The surface covered by this antibody Fv was mostly helical, a patch of charged and small nonpolar side chains bordered by loops, on a putative pterin-4-alpha-carbinolamine dehydratase from Agromyces. All structures and binding effects described here were computed, not measured.

Target sequence: MAGGPAGEQHGRMDRHTLLSREDVATDLEGSGFRHDGERLTAEFRTADFASAVRLLDTVAVEADSMNHHPDVHLGWGRIEFDLLSHDVGGVTARDVALARRIGEIASEQGAAVG

Starting heavy and light chains: VH: QVQLQESGPGLVKPSETLSLTCTVSGFSISNYTKHWVRQAPGKGLEWLGVIKPSRSTHYNTPFTSRLTISVDTSKNQFSLKLSSVTAADTAVYYCARSEGLALAHWGQGTLVTVSS VL: EIVLTQSPDFQSVTPKEKVTITCRASQSIFTELHWYQQKPDQSPKLLIKHASTLQSGIPSRFSGSGSGTDFTLTINSLEAEDAATYYCQQSFSLRRTFGQGTKLEIK

The two are predicted to dock like this:
Amino acid sequence: MAGGPAGEQHGRMDRHTLLSREDVATDLEGSGFRHDGERLTAEFRTADFASAVRLLDTVAVEADSMNHHPDVHLGWGRIEFDLLSHDVGGVTARDVALARRIGEIASEQGAAVG
Amino acid sequence: QVQLQESGPGLVKPSETLSLTCTVSGFSISNYTKHWVRQAPGKGLEWLGVIKPSRSTHYNTPFTSRLTISVDTSKNQFSLKLSSVTAADTAVYYCARSEGLALAHWGQGTLVTVSS
Amino acid sequence: EIVLTQSPDFQSVTPKEKVTITCRASQSIFTELHWYQQKPDQSPKLLIKHASTLQSGIPSRFSGSGSGTDFTLTINSLEAEDAATYYCQQSFSLRRTFGQGTKLEIK
């Protein structure tokens, strides 16, 4: 267990703390993600299939670096992301961090929230 | 090539409003999160606030009543207004753009002095 | 507010030495911490993003590590051009914060 150098880490923001819809609403503002009660979800629309794949390729680099990965559904002109911390069965700070990275990447590539 | 350039008056009188503009090129201004950061002479960096592609803004706590960040996409500009300035607001002001969540691109900075 | 505390505030260093700078967050920020270098009279320059990812164009002698509350920037073989002030900065919160800075000077 990583308690941090001070040892007084609050439990709400550690990797084990389940976060509710109310807990994450502010942090997800403008990201395209929402908490659906079980997981974080977002849908982005892109110009074509190749653009959706390009967005996923960029996201994959971030996911690998975090060792935390979304479930993805990909079709022509759209990509859907689902985030969940399977080890604890819900949404944690790690999911929120990745959701915010994905939202920035999507916007930078010109994808629209969907 | 991504570029950001601050402009505005270098001298502002106490109690007045400090107004700066950042002119950008090389990217679509509406797609990126944009920031203002300042640095008082001889001091560290102080994050002031952000405007997101959604036009949502978030400001550093001490500035929430005095700071306005806005964007004009037709001019490729975003702006800072800081009201009721004092000598404590003397600083170099930087505009910056995120890449992902990190501030990868910065303007050259502009010194604003608050003095009678 | 998430406070970032850097150590040391100041360090006088010799070329070719290994230099370590730390940044401690007041709460867990996962890996959402970035490092910047600022030379005198210049704008800050991004070195490391997300704790450990080297920004394109930055020399490999720079590296970063850490997660949670404790983060480290390392310069493995210091060069004279690395004399600068270094800042950590978190993006875990929508309201960002910087550390107070660490100034490195050449002996």

Residues are numbered sequentially along each chain, not by an antibody scheme. Each trial made two substitutions in the running best, initially the starting design.

Trial 1 combined light-chain S28F and H50W and gave a large predicted loss. Light-chain Ser28 had only grazed target Met13, whereas His50 had lain against target Arg101 and hydrogen-bonded to it. The variant could not be placed reliably, so its contacts were unknown. Tryptophan may have been too bulky beside the arginine.

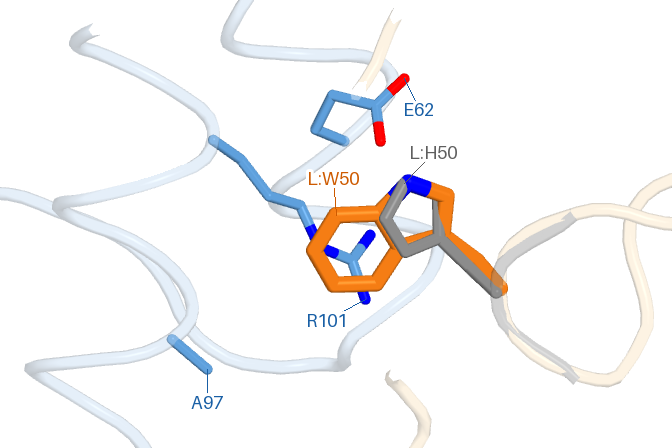
Light-chain H50W, laid onto the earlier pose, with the old side chain gray, the new one orange and target Glu62, Ala97 and Arg101 blue. In every panel, a dashed line is a polar contact in that particular model; the description keeps to bonds found in a majority of the models.

In trial 2, heavy-chain N31L and Y32N were predicted to weaken binding. Position 31 kept its backbone hydrogen bond to target Ser107, but Asn32 hardly reached target Glu108, against which the tyrosine had packed. Light-chain Phe92 also lost contact with target Met13. Removing the tyrosine ring was a plausible cause.

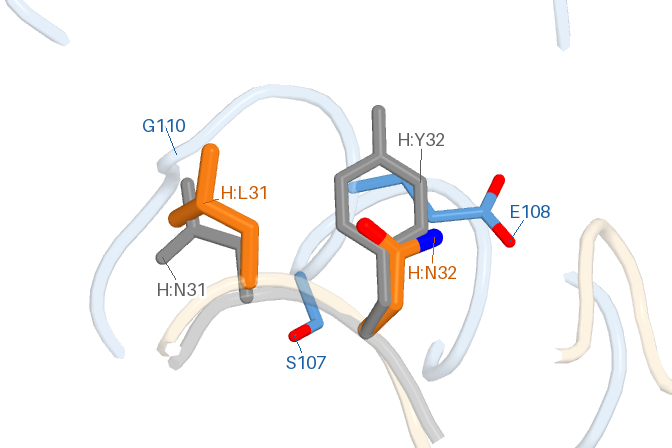
Heavy-chain N31L and Y32N beside target Ser107, Glu108 and Gly110.

Light-chain H50Q and S91Q, in trial 3, ranked lower. Gln50 reproduced the histidine's contacts with target Arg101, but position 91 lost its backbone hydrogen bond to target Arg100, and heavy-chain Leu101 no longer packed against that arginine. The longer side chain at 91 may have disturbed the local fit.

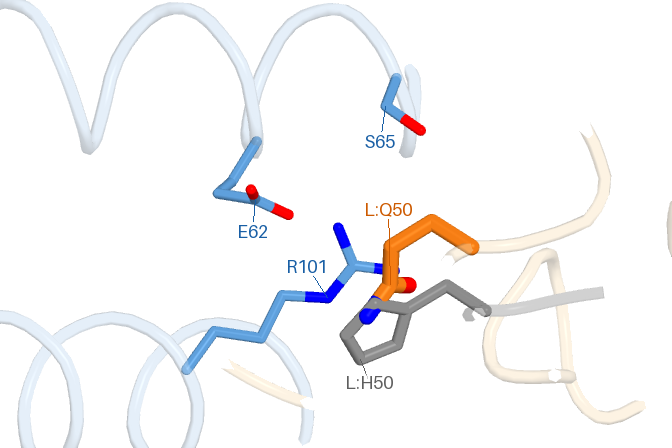
Light-chain H50Q with target Glu62, Ser65 and Arg101.

Trial 4, heavy-chain G100A with light-chain S93T, brought a predicted gain. In CDR-H3, Ala100 kept the backbone hydrogen bond to target Glu108 and added packing against target Ile105. Light-chain Thr93, like the serine, made only glancing contact. A methyl group meeting a nonpolar side chain seemed the likelier explanation, and both substitutions were carried forward.

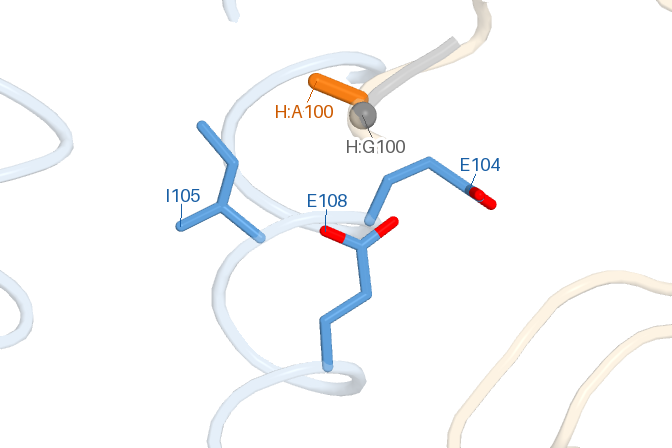
Heavy-chain G100A with target Glu104, Ile105 and Glu108.

Light-chain F92I and T93S left the ranking essentially unchanged in trial 5 and were not kept. Ile92 exchanged packing against target Ala93 for Met13, while retaining contact with target Ala97 and the backbone hydrogen bond to target Arg100. Light-chain position 93 remained marginal.

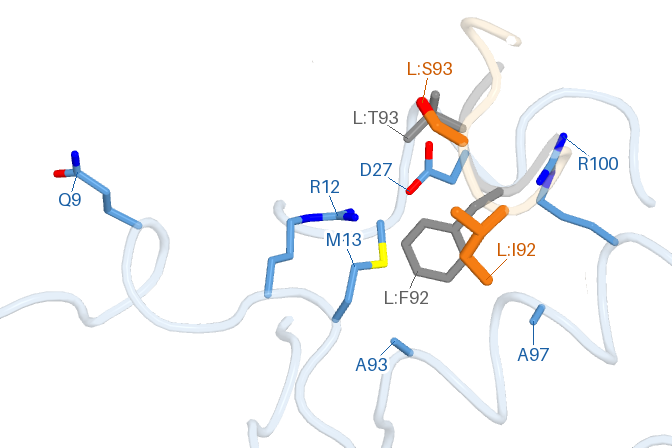
Light-chain F92I and T93S near target Met13, Asp27, Ala93, Ala97 and Arg100.

Trial 6 introduced light-chain F30L and R96Y, which the calculation favored. Leu30 packed against target Ala93 and Arg94, where phenylalanine had met Met66 and Arg94. Light-chain Arg96 had held a positive charge near target Arg100, which the neutral tyrosine merely brushed. Relief of repulsion probably helped, although light-chain Phe92 lost contact with target Ala97. Both substitutions entered the running best.

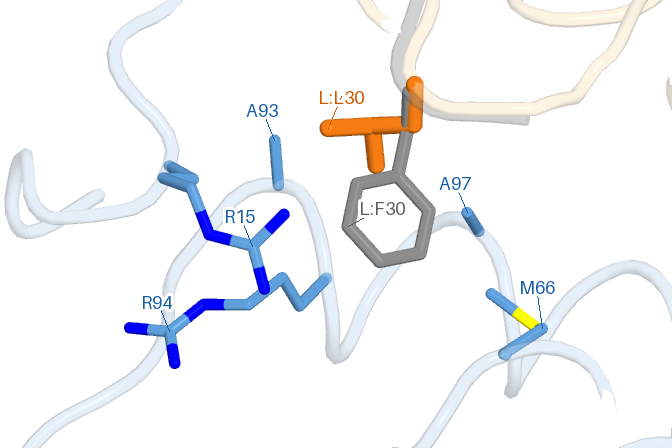
Light-chain F30L with target Met66, Ala93 and Arg94.

Heavy-chain N31G and S56T made no appreciable predicted difference in trial 7. Gly31 added a backbone-to-backbone hydrogen bond with target Glu108, while Thr56 lost the serine's hydrogen bond to target Glu29, and light-chain Phe92 lost packing against target Met13. These effects may have cancelled, and the running best stood.

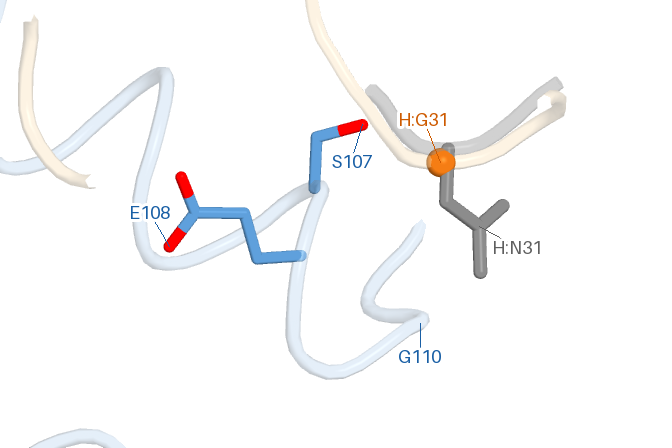
Heavy-chain N31G beside target Ser107, Glu108 and Gly110.

In trial 8, heavy-chain N31Q and light-chain L94A were predicted to strengthen binding. Gln31 kept the backbone bond to target Ser107, hydrogen-bonded to the backbone of target Glu108 and packed against target Gly110. Ala94 traded the leucine's packing against target Thr26 and Asp27 for a backbone hydrogen bond to that aspartate. Elsewhere, heavy-chain His58 gained contact with target Thr26, a backbone bond to target Arg100 passed from light-chain Phe92 to Thr93, and heavy-chain Lys52 came near that arginine's like charge. Longer reach at one site or less bulk at the other could have helped, and both substitutions were kept.

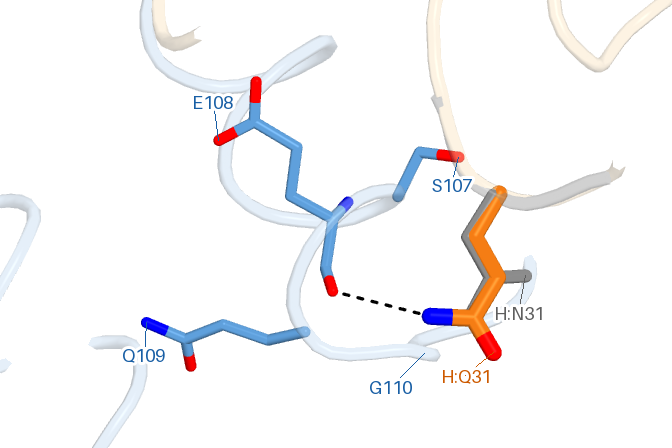
Heavy-chain N31Q with target Ser107, Glu108, Gln109 and Gly110.

Trial 9, heavy-chain S30I with light-chain F92L, ranked about level and was set aside. Heavy-chain position 30 scarcely touched target Ser107 with either side chain. Leu92 gave up packing against target Arg12 and Ala93 but regained the backbone bond to target Arg100, apparently an even trade.

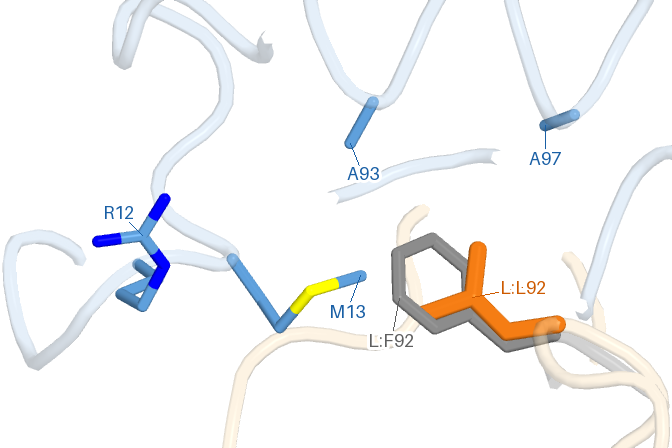
Light-chain F92L near target Arg12, Met13, Ala93 and Ala97.

Heavy-chain K52Q and A100T, in trial 10, were neither favored nor disfavored. Gln52 kept the hydrogen bond to the backbone of target Glu29 and removed the like charge near target Arg100. Thr100 added packing against target Arg101, and heavy-chain Ser56 gained a hydrogen bond to target Glu29. The contacts did not explain the lack of a gain, and neither substitution was retained.

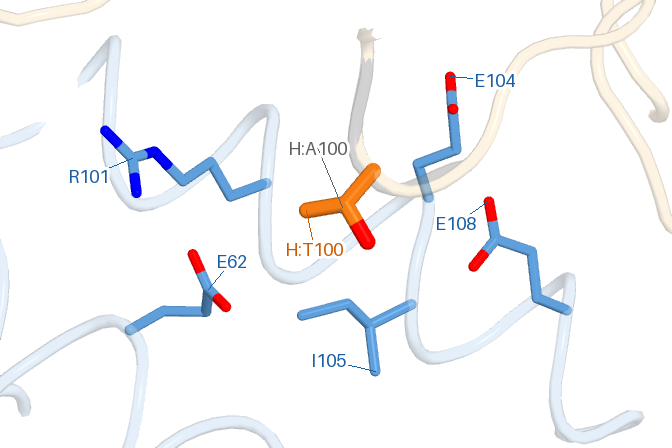
Heavy-chain A100T with target Arg101, Glu104, Ile105 and Glu108.

Trial 11 paired heavy-chain K52Q with light-chain Y96W and ranked far lower. The antibody adopted a different pose, with Gln52 against target Asp23 instead of bonding to target Glu29. Trp96 lacked even the tyrosine's faint contact with target Arg100. Since K52Q had been tolerated in trial 10, the bulky tryptophan was the stronger suspect.

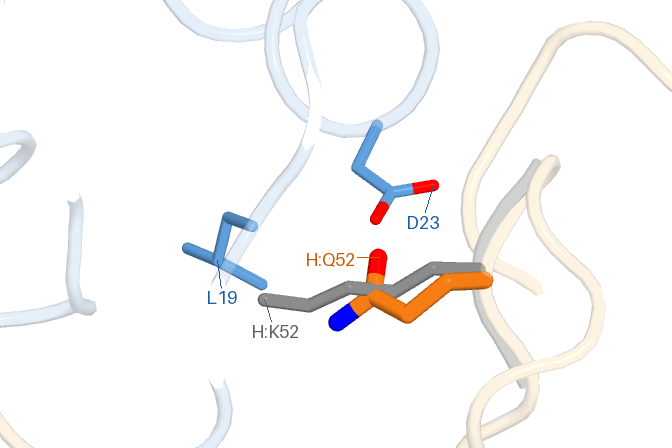
Heavy-chain K52Q near target Leu19 and Asp23, with the old binder laid onto the new pose.

Heavy-chain E99K and light-chain L30W were predicted to impair binding severely in trial 12. Lys99 formed a salt bridge with target Glu108, which the glutamate had only skirted, and Trp30 packed against target Met66, Arg94 and Ala97 in place of Ala93 and Arg94. Heavy-chain Ala100 lost contact with target Ile105, while heavy-chain Gln31 exchanged target Gly110 for further contacts with Ser107 and Glu108. CDR-H3 may have shifted, but the contacts did not account for so large a loss.

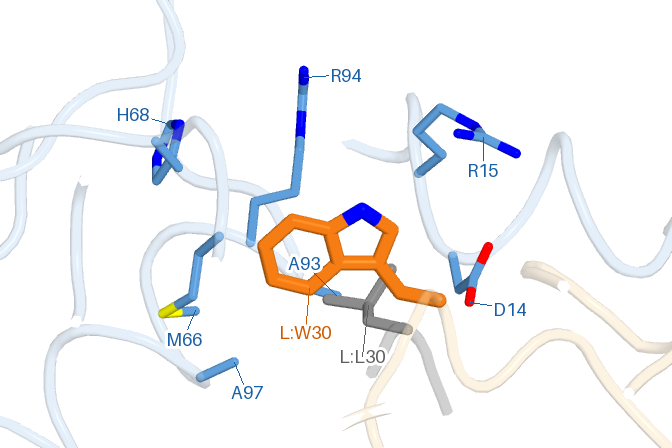
Light-chain L30W with target Met66, Ala93, Arg94 and Ala97.

Trial 13, heavy-chain L101F with light-chain S28D, was disfavored by the calculation. Asp28, at a previously marginal position, gained a salt bridge to target Arg15. Phe101 still packed against target Arg100, Arg101 and Glu104, but heavy-chain positions 98, 100 and 101 all lost their hydrogen bonds to that glutamate. The larger ring probably displaced the loop.

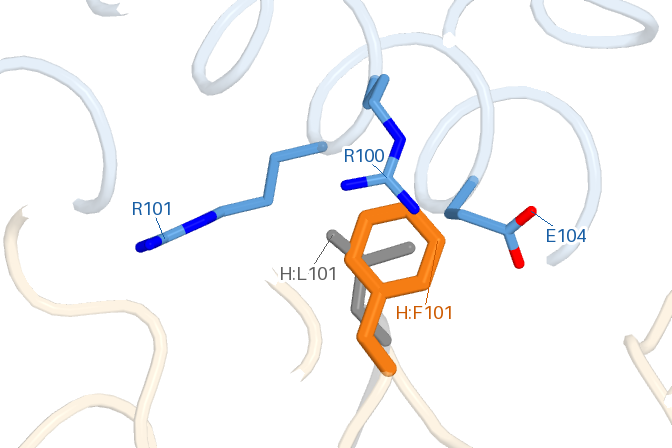
Heavy-chain L101F with target Arg100, Arg101 and Glu104.

With heavy-chain S54Y and S56Y, trial 14 ranked about the same, leaving the running best in place. Tyr54 hydrogen-bonded to the backbone of target Val113, where serine had only grazed target Gly30. Tyr56 extended the packing against target Glu29 to Gly30. These additions may have been too exposed to matter.

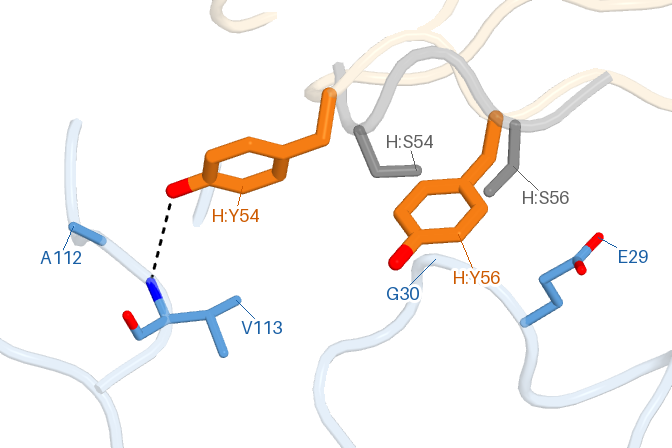
Heavy-chain S54Y and S56Y near target Glu29, Gly30, Ala112 and Val113.

Heavy-chain Y32A and S56R produced a predicted loss in trial 15. Arg56 turned packing against target Glu29 into a salt bridge. However, Ala32 lost the tyrosine's contact with target Glu108, and heavy-chain Gln31 lost its hydrogen bond to that residue's backbone. As in trial 2, the missing ring was the likely cost.

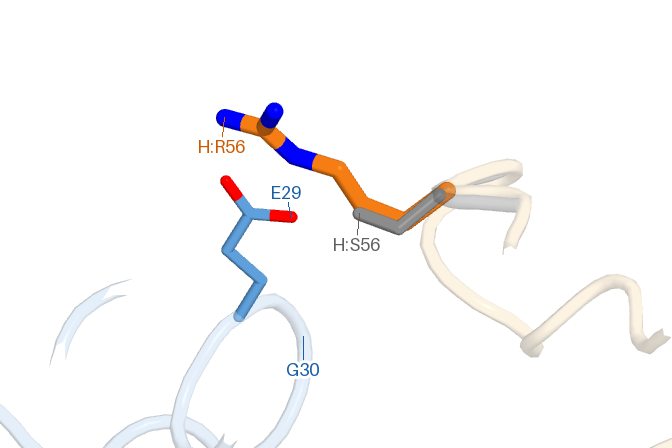
Heavy-chain S56R beside target Glu29 and Gly30.

In trial 16, heavy-chain T33N and light-chain F92Y ranked lower. Asn33 kept a hydrogen bond to target Glu104 and added packing, but heavy-chain Ala100 lost its backbone bond to that glutamate. Tyr92 kept contact with target Ala93, lost target Arg12 and gained a backbone bond to target Arg100. Crowding around the glutamate was one possible cause.

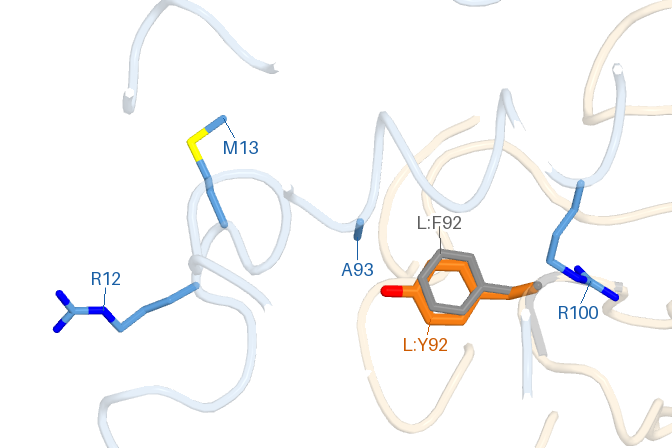
Light-chain F92Y near target Arg12, Met13, Ala93 and Arg100.

The best design overall was the variant from trial 8, which ranked far higher than the start and had a confidently predicted interface. It carried heavy-chain N31Q and G100A and light-chain F30L, S93T, L94A and R96Y.

Final sequences: VH: QVQLQESGPGLVKPSETLSLTCTVSGFSISQYTKHWVRQAPGKGLEWLGVIKPSRSTHYNTPFTSRLTISVDTSKNQFSLKLSSVTAADTAVYYCARSEALALAHWGQGTLVTVSS VL: EIVLTQSPDFQSVTPKEKVTITCRASQSILTELHWYQQKPDQSPKLLIKHASTLQSGIPSRFSGSGSGTDFTLTINSLEAEDAATYYCQQSFTARYTFGQGTKLEIK

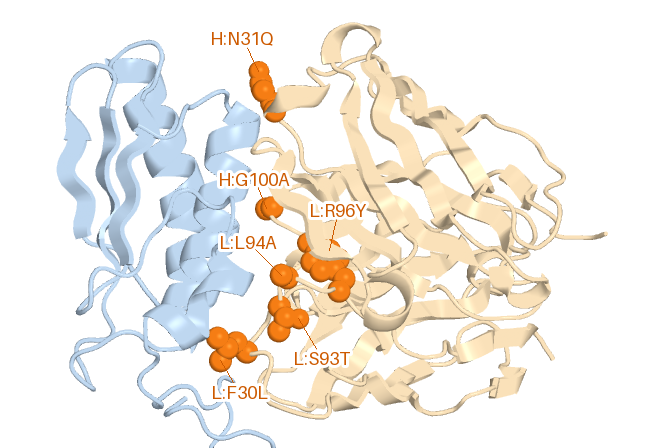
The final complex, with the target pale blue, the binder pale orange and side chains that differ from the start as orange spheres.

Because substitutions came in pairs, preferences at single positions remained inferences. The predictions favored a binder centred on the target helix bearing Arg100, Arg101, Glu104 and Glu108. On the heavy chain, that meant glutamine at 31, tyrosine at 32, threonine at 33, a small side chain at 100 to meet target Ile105, and leucine at 101, with the CDR-H3 hydrogen bonds to target Glu104 intact.

On the light chain, they favored Thr31, Glu32 and His50 around target Arg101, leucine at 30, small residues at 91 and 94, and neutral tyrosine at 96. Position 92 accepted phenylalanine, isoleucine or leucine.

The predictions argued against tryptophan at light-chain 30, 50 or 96, positive charge at light-chain 96 or heavy-chain 99, and removing the ring of heavy-chain Tyr32. New salt bridges did not rescue variants that lost packing or hydrogen bonds along the target's central helix.